# Mutating a nanobody against the damage-inducible protein DinB

The target is the damage-inducible protein DinB from Chloroflexota, possibly a single domain of it.

Target sequence: MNKSEIATLIHFNFWANNRILAACERISADEFTREHTPDSGWGSVRGMLVHTLDTEYGWRMVLQAQDGDAILQADDFGDVAALKHRWQLEQAAWFAYVDELSEDHINQGYGDDPQRGPKVWQTIVHVVTHGIQHRSEAAALLTGYGQSPGELDFDRFLQENSDL

Starting nanobody, numbered sequentially along the chain: EVQLVESGGGQVETGGSLRLSCQASGSTSEIKFNAWFRQRPGKEREFVATILTKSGYATYGSSVKGRFTISRDNAKSTVYLQMNSLKPEDTAVYYCYAFLRNGESWGQGTQVTVSS

Backbone model:
């Protein structure tokens, strides 16, 4: 994969995150934290989104060979505003990381066993596809609360962001 | 280590303009992006804007988009926030932020007060 393709995927990922977060601002605090799968640990809109954010953060730490010392947990985010704040920083950190990637780096393995592990681009695709999975789950809950985030697919993103 | 010092805060009337500056010193070549945050009275700190040091790509919070502009002079390691069409709701302490490969840095904050 090339740098332009990776940048498009990462910009799509955070565009979709921002649409979900906008829908979250239209639900009540009780709806944001309401558990639909008791004992699951992340069966609420908040829990699903914090897990998504934690996965983005964790993989960026791995890709940058940095220590991510803390797992982000649902209880770290008391409301939608707190979650948005942290996610905007993660978006900027990802965009900065992608800006610095080279074509060669994208197509190489990484970590302690680079021949056996995934390539950089494959891990980035995993982050994006993982985001799609959990945003779809959150969107179903939000729609049930009457606050659908609308279209979240890649085709809609391309229509709105033709200049990428 | 990076040190950040904000300036340009003050009092202004509704509809007025201010320009905040943030001077970085120390290991400034390690900065990956800069941001502005603000904390309104009785509220949590909120995102205002980001700018990437390499590409200059900027993003904005919904409450300030179209009114505020973030910019960076890479040679001077200085970040600016041009604030136009100011409203009383923009009254806050404004914090400069730098994200580095191995950490982050915050300024001490500068007060902006918008009078009606």
């Amino acid at each position: 994969m090339n740098k332009s393709e990776i940048a498009t995927l990462i910009h799509f990922n955070f565009w979709a995150n921002n649409r979900i977060l906008a829908a979250c601002e239209r639900i009540s605090a009780d709806e944001f934290t309401r558990e639909h799968t008791p004992d699951s640990g992340w069966g609420s809109v908040r829990g699903m989104l914090v897990h998504t954010l934690d996965t983005e953060y964790g993989w960026r730490m791995v890709l940058q060979a940095q220590d991510g010392d803390a797992i982000l947990q649902a209880d770290d985010f008391g409301d939608v505003a707190a979650l948005k704040h942290r996610w905007q920083l993660e978006q900027a950190a990802w965009f900065a990381y992608v800006d610095e990637l080279s074509e060669d780096h994208i197509n190489q393995g990484y970590g302690d066993d680079p021949q056996r592990g995934p390539k950089v681009w494959q891990t980035i695709v995993h982050v994006v596809t993982h985001g799609i999975q959990h945003r779809s789950e959150a969107a179903a809950l939000l729609t049930g609360y009457g606050q659908s985030p609308g279209e979240l697919d890649f085709d809609r993103f391309l229509q709105e962001n033709s200049d990428l | 280590e990076v040190q950040l010092v904000e300036s340009g805060g003050g009092q202004v009337e509704t509809g007025g303009s201010l320009r905040l500056s943030c001077q970085a010193s120390g290991s400034t070549s390690e900065i990956k992006f800069n941001a502005w945050f603000r904390q309104r009275p009785g509220k949590e700190r909120e995102f205002v804007a980001t700018i990437l040091t390499k590409s200059g790509y900027a993003t904005y919070g919904s409450s300030v988009k179209g009114r505020f502009t973030i910019s960076r002079d890479n040679a001077k390691s200085t970040v600016y926030l041009q604030m136009n069409s100011l409203k009383p709701e923009d009254t806050a302490v404004y914090y400069c932020y730098a994200f580095l490969r191995n950490g982050e840095s915050w300024g001490q904050g500068t007060q902006v007060t918008v009078s009606s």

All structures and binding changes described here are a computational model's predictions, not experimental observations.

## Step 1: S55I/Y57W

The S55I/Y57W binder is predicted to bind far more weakly than the starting design, our first reference. In the reference's CDR2, Ser55 hydrogen-bonds to target Asp99, and Tyr57 rests against target His11 and Phe95. Isoleucine cannot make that side-chain bond, and tryptophan needs more room. The variant has no reliable placement, and either mutation could be responsible.

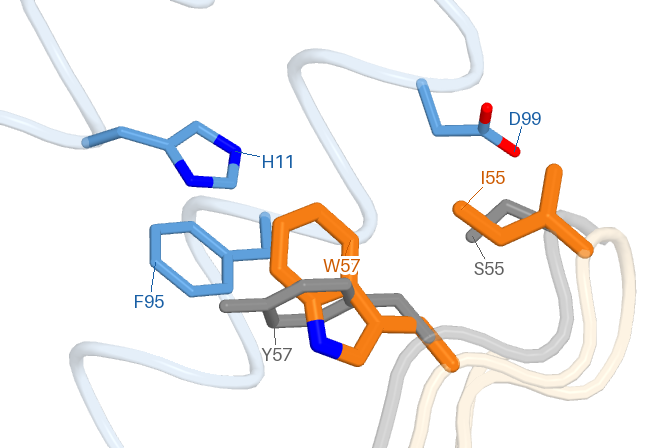
S55I/Y57W near target His11, Phe95 and Asp99, with old side chains gray, new ones orange and target residues blue. Here and below, any dashes link polar atoms that lie close in one sampled model; some don't hold up in repeat predictions, and the text doesn't count them.

## Step 2: F99D

Predicted engagement of the target by the F99D variant wanes. Phe99, in the binder's CDR3, lies against target Ala93, whereas the aspartate variant cannot be positioned with confidence. A carboxylate is probably a poor replacement beside this nonpolar surface.

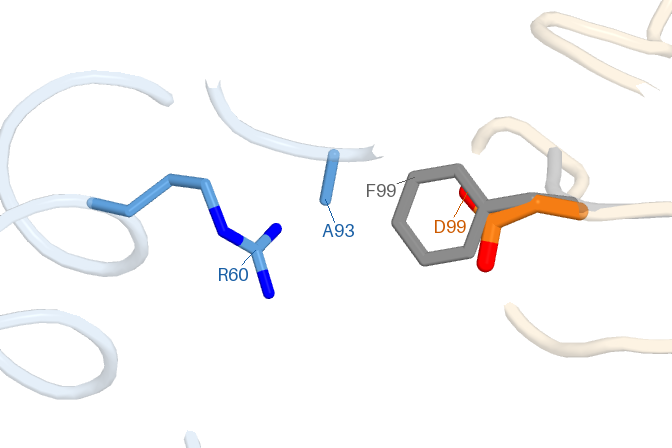
F99D with target Arg60 and Ala93.

## Step 3: K32E

For K32E against the reference, the computed outcome is strongly negative for binding. Lys32 in CDR1 lies along target Glu100 and forms a salt bridge with it. Reversing the charge likely turns attraction into repulsion, and the model finds no dependable binding arrangement.

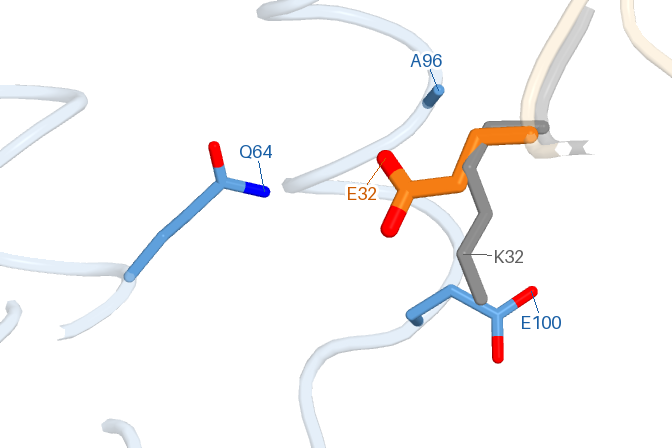
K32E with target Gln64, Ala96 and Glu100.

## Step 4: N34D/R101S

With N34D/R101S, the binder appears in the model to bind about as tightly. Position 34 in CDR1 has no lasting target contact as either residue. In CDR3, Ser101 loses the arginine's packing against target Gln66 but keeps the backbone hydrogen bond to it, which needs no particular side chain. The reference stays.

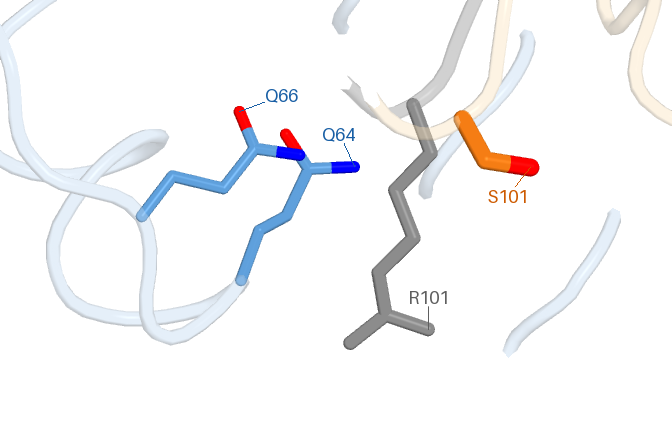
R101S with target Gln64 and Gln66.

## Step 5: Y97G

The Y97G binder is predicted to bind far more strongly than the reference. Tyr97 in CDR3 leans on target Leu89, while glycine makes no persistent contact.

Other binder residues rearrange: Phe99 moves from target Ala93 to Leu89, Phe33 loses its contact with Leu89, and Leu52 gains one with target Ala92. Removing the bulky ring may let the surfaces settle together better, so a residue that touches the target is not necessarily helping. Y97G becomes the reference.

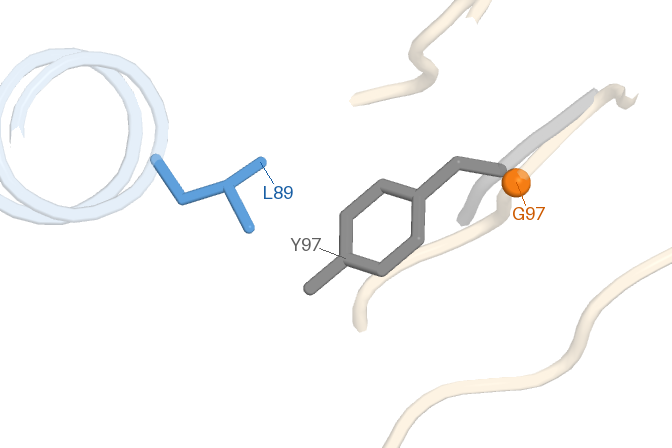
Y97G with target Leu89.

## Step 6: F33L/L52I

Modelled engagement by the F33L/L52I variant falls sharply. In the reference, Phe33 in CDR1 covers target Ala92 and Ala93, and Leu52 in CDR2 meets target Ala92, Phe95 and Ala96. Both replacements are hydrophobic, yet the variant's position is uncertain. Shape may matter on this helix, although the two effects cannot be separated.

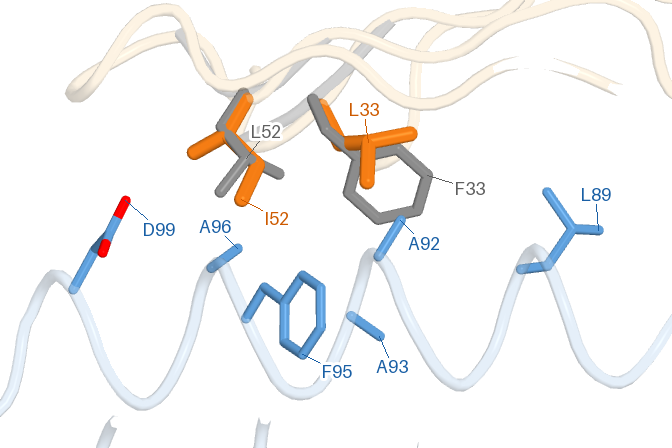
F33L/L52I laid onto the earlier design's pose, with target Leu89, Ala92, Ala93, Phe95, Ala96 and Asp99.

## Step 7: R101S

For R101S alone, the computed outcome is essentially flat for binding. In this reference, Arg101 hydrogen-bonds to the backbone of target Gln64 and, through its own backbone, to Gln66. Ser101 instead makes a backbone hydrogen bond to target Arg60 and sits against Gln66, while binder Phe33 regains target Leu89. The exchanges seem to balance, and the reference stays.

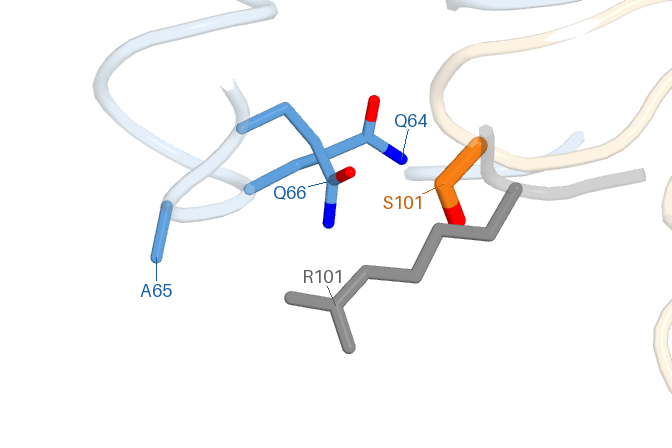
R101S with target Gln64, Ala65 and Gln66.

## Step 8: F99Y/N102K

With F99Y/N102K, the binder is expected to bind much less tightly. Tyr99 meets target Leu89 just as Phe99 does, and Lys102 in CDR3 only grazes target Gln66, as Asn102 does. The contacts do not explain the loss, which could stem from the added hydroxyl, the added charge or both.

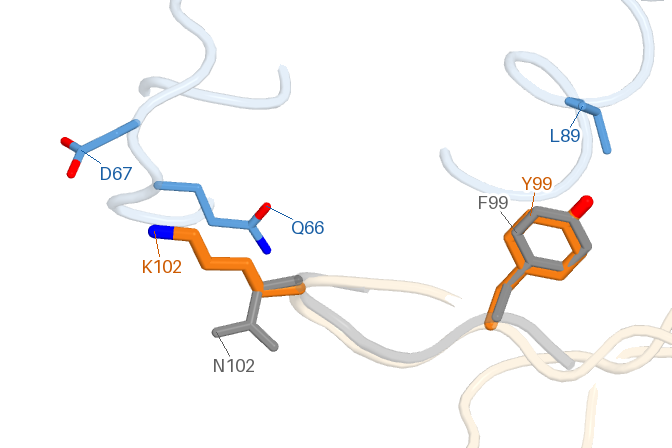
F99Y/N102K with target Gln66, Asp67 and Leu89.

## Step 9: S55P

The S55P binder is predicted to bind far more weakly than the reference, and it has no trustworthy placement. Proline removes the hydroxyl available to target Asp99, lacks a backbone NH and restricts the loop. Like step 1, this is consistent with a need for the Ser55 hydrogen bond, though CDR2 could also be distorted.

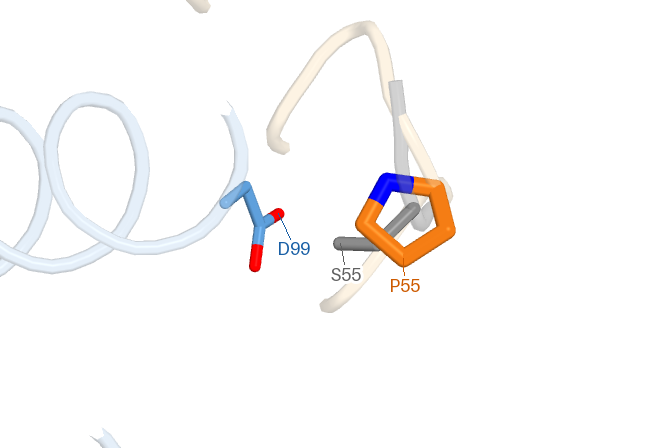
S55P laid onto the earlier design's pose, with target Asp99.

## Step 10: L52V

Predicted engagement by the L52V variant intensifies. Valine keeps leucine's contacts with target Phe95 and Ala96 but gives up Ala92, and binder Thr59 gains a hydrogen bond to target Gln91. The shorter side chain may let CDR2 sit more comfortably against the helix. The new reference is Y97G/L52V.

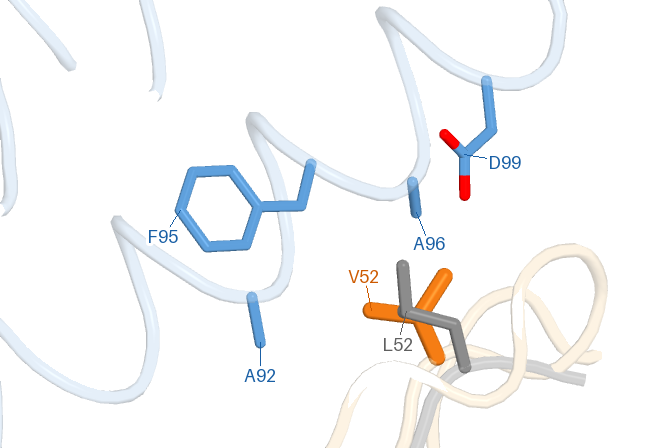
L52V with target Ala92, Phe95, Ala96 and Asp99.

## Step 11: F33L/F99W

For F33L/F99W, the computed outcome is heavily negative for binding. In the reference, Phe33 spans target Leu89, Ala92 and Ala93, and Phe99 also meets Leu89. Shrinking one side chain and enlarging the other leaves no well-defined complex. F33L also appears in step 6, which casts suspicion on it, but it is never tested alone.

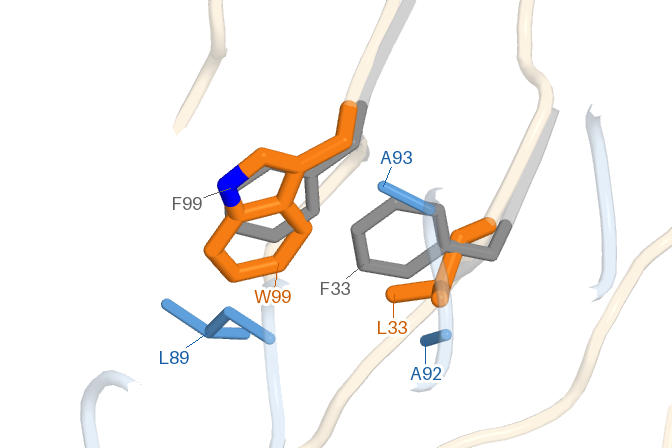
F33L/F99W laid onto the earlier design's pose, with target Leu89, Ala92 and Ala93.

## Step 12: Y57E/F99I

With Y57E/F99I, the binder appears in the model to bind far less tightly, with no settled position. Glutamate puts a charge where Tyr57 meets target His11 and Phe95, and isoleucine replaces the flat ring against target Leu89 with a branched chain. Either could spoil the packing.

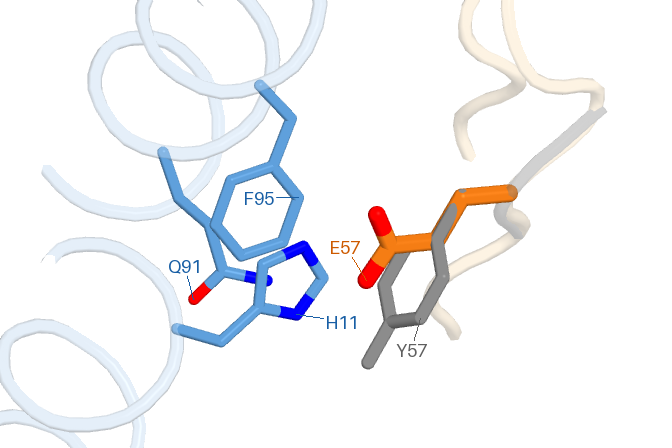
Y57E laid onto the earlier design's pose, with target His11, Gln91 and Phe95.

## Step 13: F33W/Y57H

The F33W/Y57H binder is predicted to bind much more weakly than the reference, and its placement is unresolved. Tryptophan may be too large for the site of Phe33 over target Leu89, Ala92 and Ala93. Histidine may be too small or polar to replace Tyr57 against target His11 and Phe95. Keeping both positions aromatic is not enough.

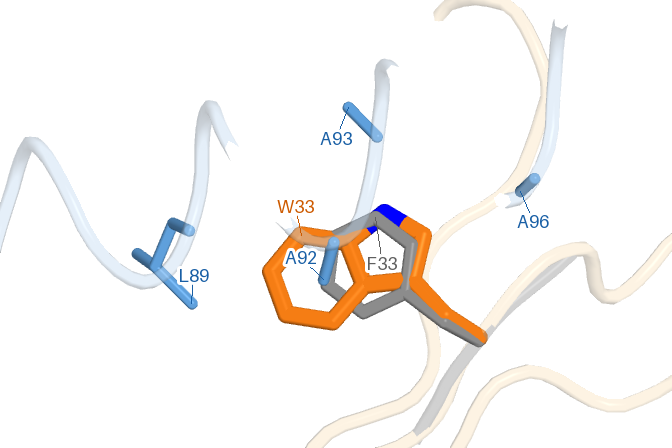
F33W laid onto the earlier design's pose, with target Leu89, Ala92, Ala93 and Ala96.

## Step 14: R101N/N102D

Modelled engagement by the R101N/N102D variant grows stronger. Where Arg101 hydrogen-bonds to the backbone of target Gln64, Asn101 bonds to that glutamine with a much shorter, neutral side chain, which may cost less flexibility to hold in place. Position 102 only brushes target Gln66 before and after. This step cannot divide the credit, and both mutations join the reference.

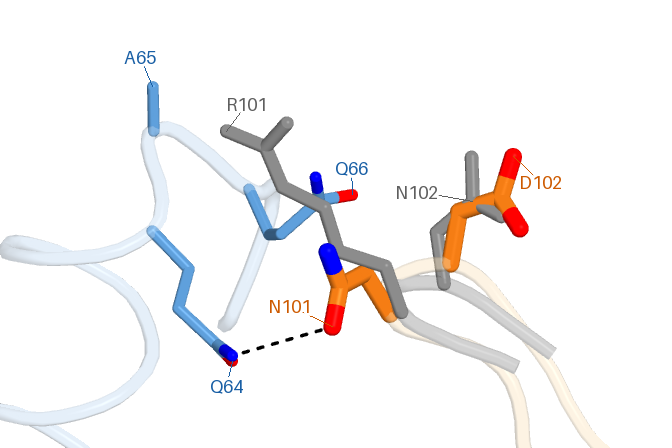
R101N/N102D with target Gln64, Ala65 and Gln66.

## Step 15: F99G/N101R

For F99G/N101R, the computed outcome is roughly neutral for binding. Gly99 loses the contact with target Leu89, and Arg101 trades the bond to target Gln64 for a backbone hydrogen bond to target Arg60. Meanwhile, binder Trp106 reaches Leu89 and binder Asp102 meets target Met61. These new contacts may compensate, so Phe99 is not indispensable. The reference stays.

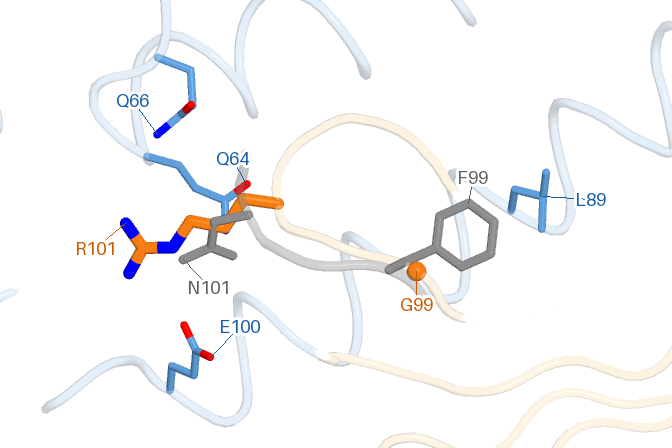
F99G/N101R with target Gln64, Gln66, Leu89 and Glu100.

## Step 16: F99I/N101E

With F99I/N101E, the binder is expected to bind far less tightly, and the model cannot place it reliably. Isoleucine again replaces the ring against target Leu89, while glutamate lacks the hydrogen-bond donor that Asn101 can offer target Gln64. F99I is shared with step 12, but neither step isolates it.

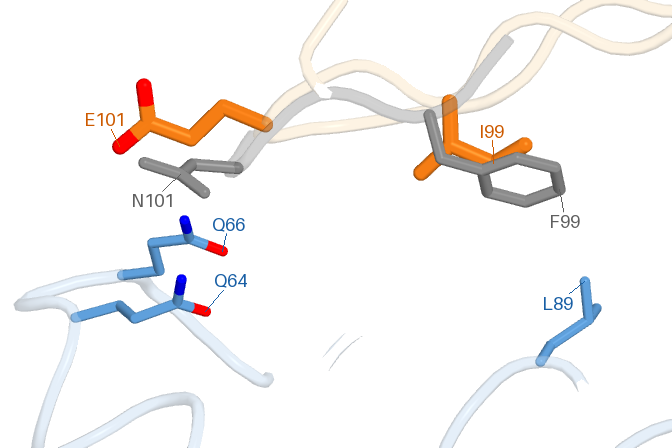
F99I/N101E with target Gln64, Gln66 and Leu89.

## Step 17: D102N

The D102N binder is predicted to bind about as strongly as the reference. Asn102 rests more fully against target Gln66 than Asp102 does, with no evident benefit. Because this undoes half of step 14 without a clear loss, that gain probably comes mainly from R101N. The reference keeps Asp102.

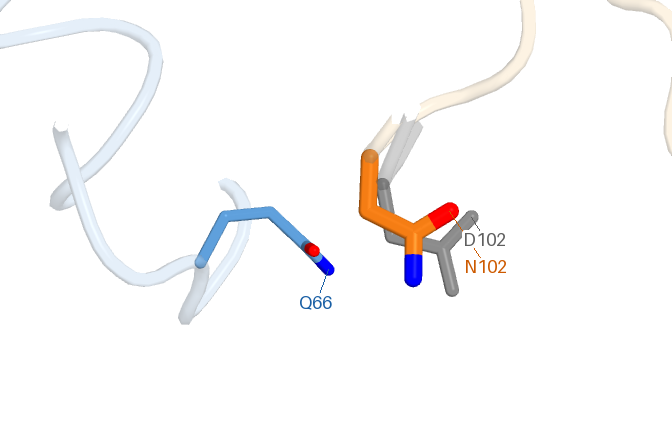
D102N with target Gln66.

## The resulting design

The best design carries L52V/Y97G/R101N/N102D. It is predicted to bind far more strongly than the starting nanobody, and its interface is modelled with confidence.

Final sequence: EVQLVESGGGQVETGGSLRLSCQASGSTSEIKFNAWFRQRPGKEREFVATIVTKSGYATYGSSVKGRFTISRDNAKSTVYLQMNSLKPEDTAVYYCGAFLNDGESWGQGTQVTVSS

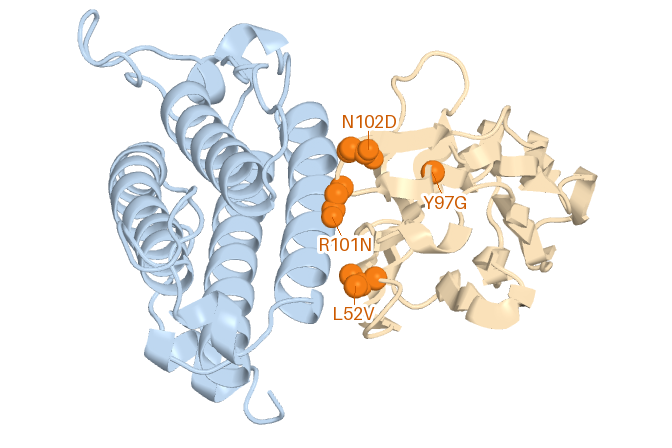
The whole final complex, with the target pale blue, the binder pale orange and side chains that differ from the start as orange spheres.

## What this target wants from a binder

The predictions favor well-fitted hydrophobic side chains along the target helix from His85 to Glu100. Binder Phe33 covers target Ala92 and Ala93, Val52 meets Phe95 and Ala96, and Tyr57 meets His11 and Phe95. Binder Phe37 and Phe99 share target Leu89, and Phe47 lies against His85 and Gln88, although positions 37 and 47 are never varied. Smaller residues are preferred at two places: glycine over tyrosine at binder position 97, and valine over leucine at 52.

Around this core, the predictions favor a positive charge at binder position 32 for target Glu100, serine at 55 for Asp99 and a short amide at 101 for Gln64. Binder Thr59 adds a hydrogen bond to target Gln91, and position 102 accepts aspartate or asparagine.

They argue against an acidic residue at binder position 32 or 99, proline at 55 and the bulk of tyrosine at 97. Replacing Phe33 or Tyr57, or putting another large side chain at 99, also looks risky, though that evidence comes entirely from paired mutations.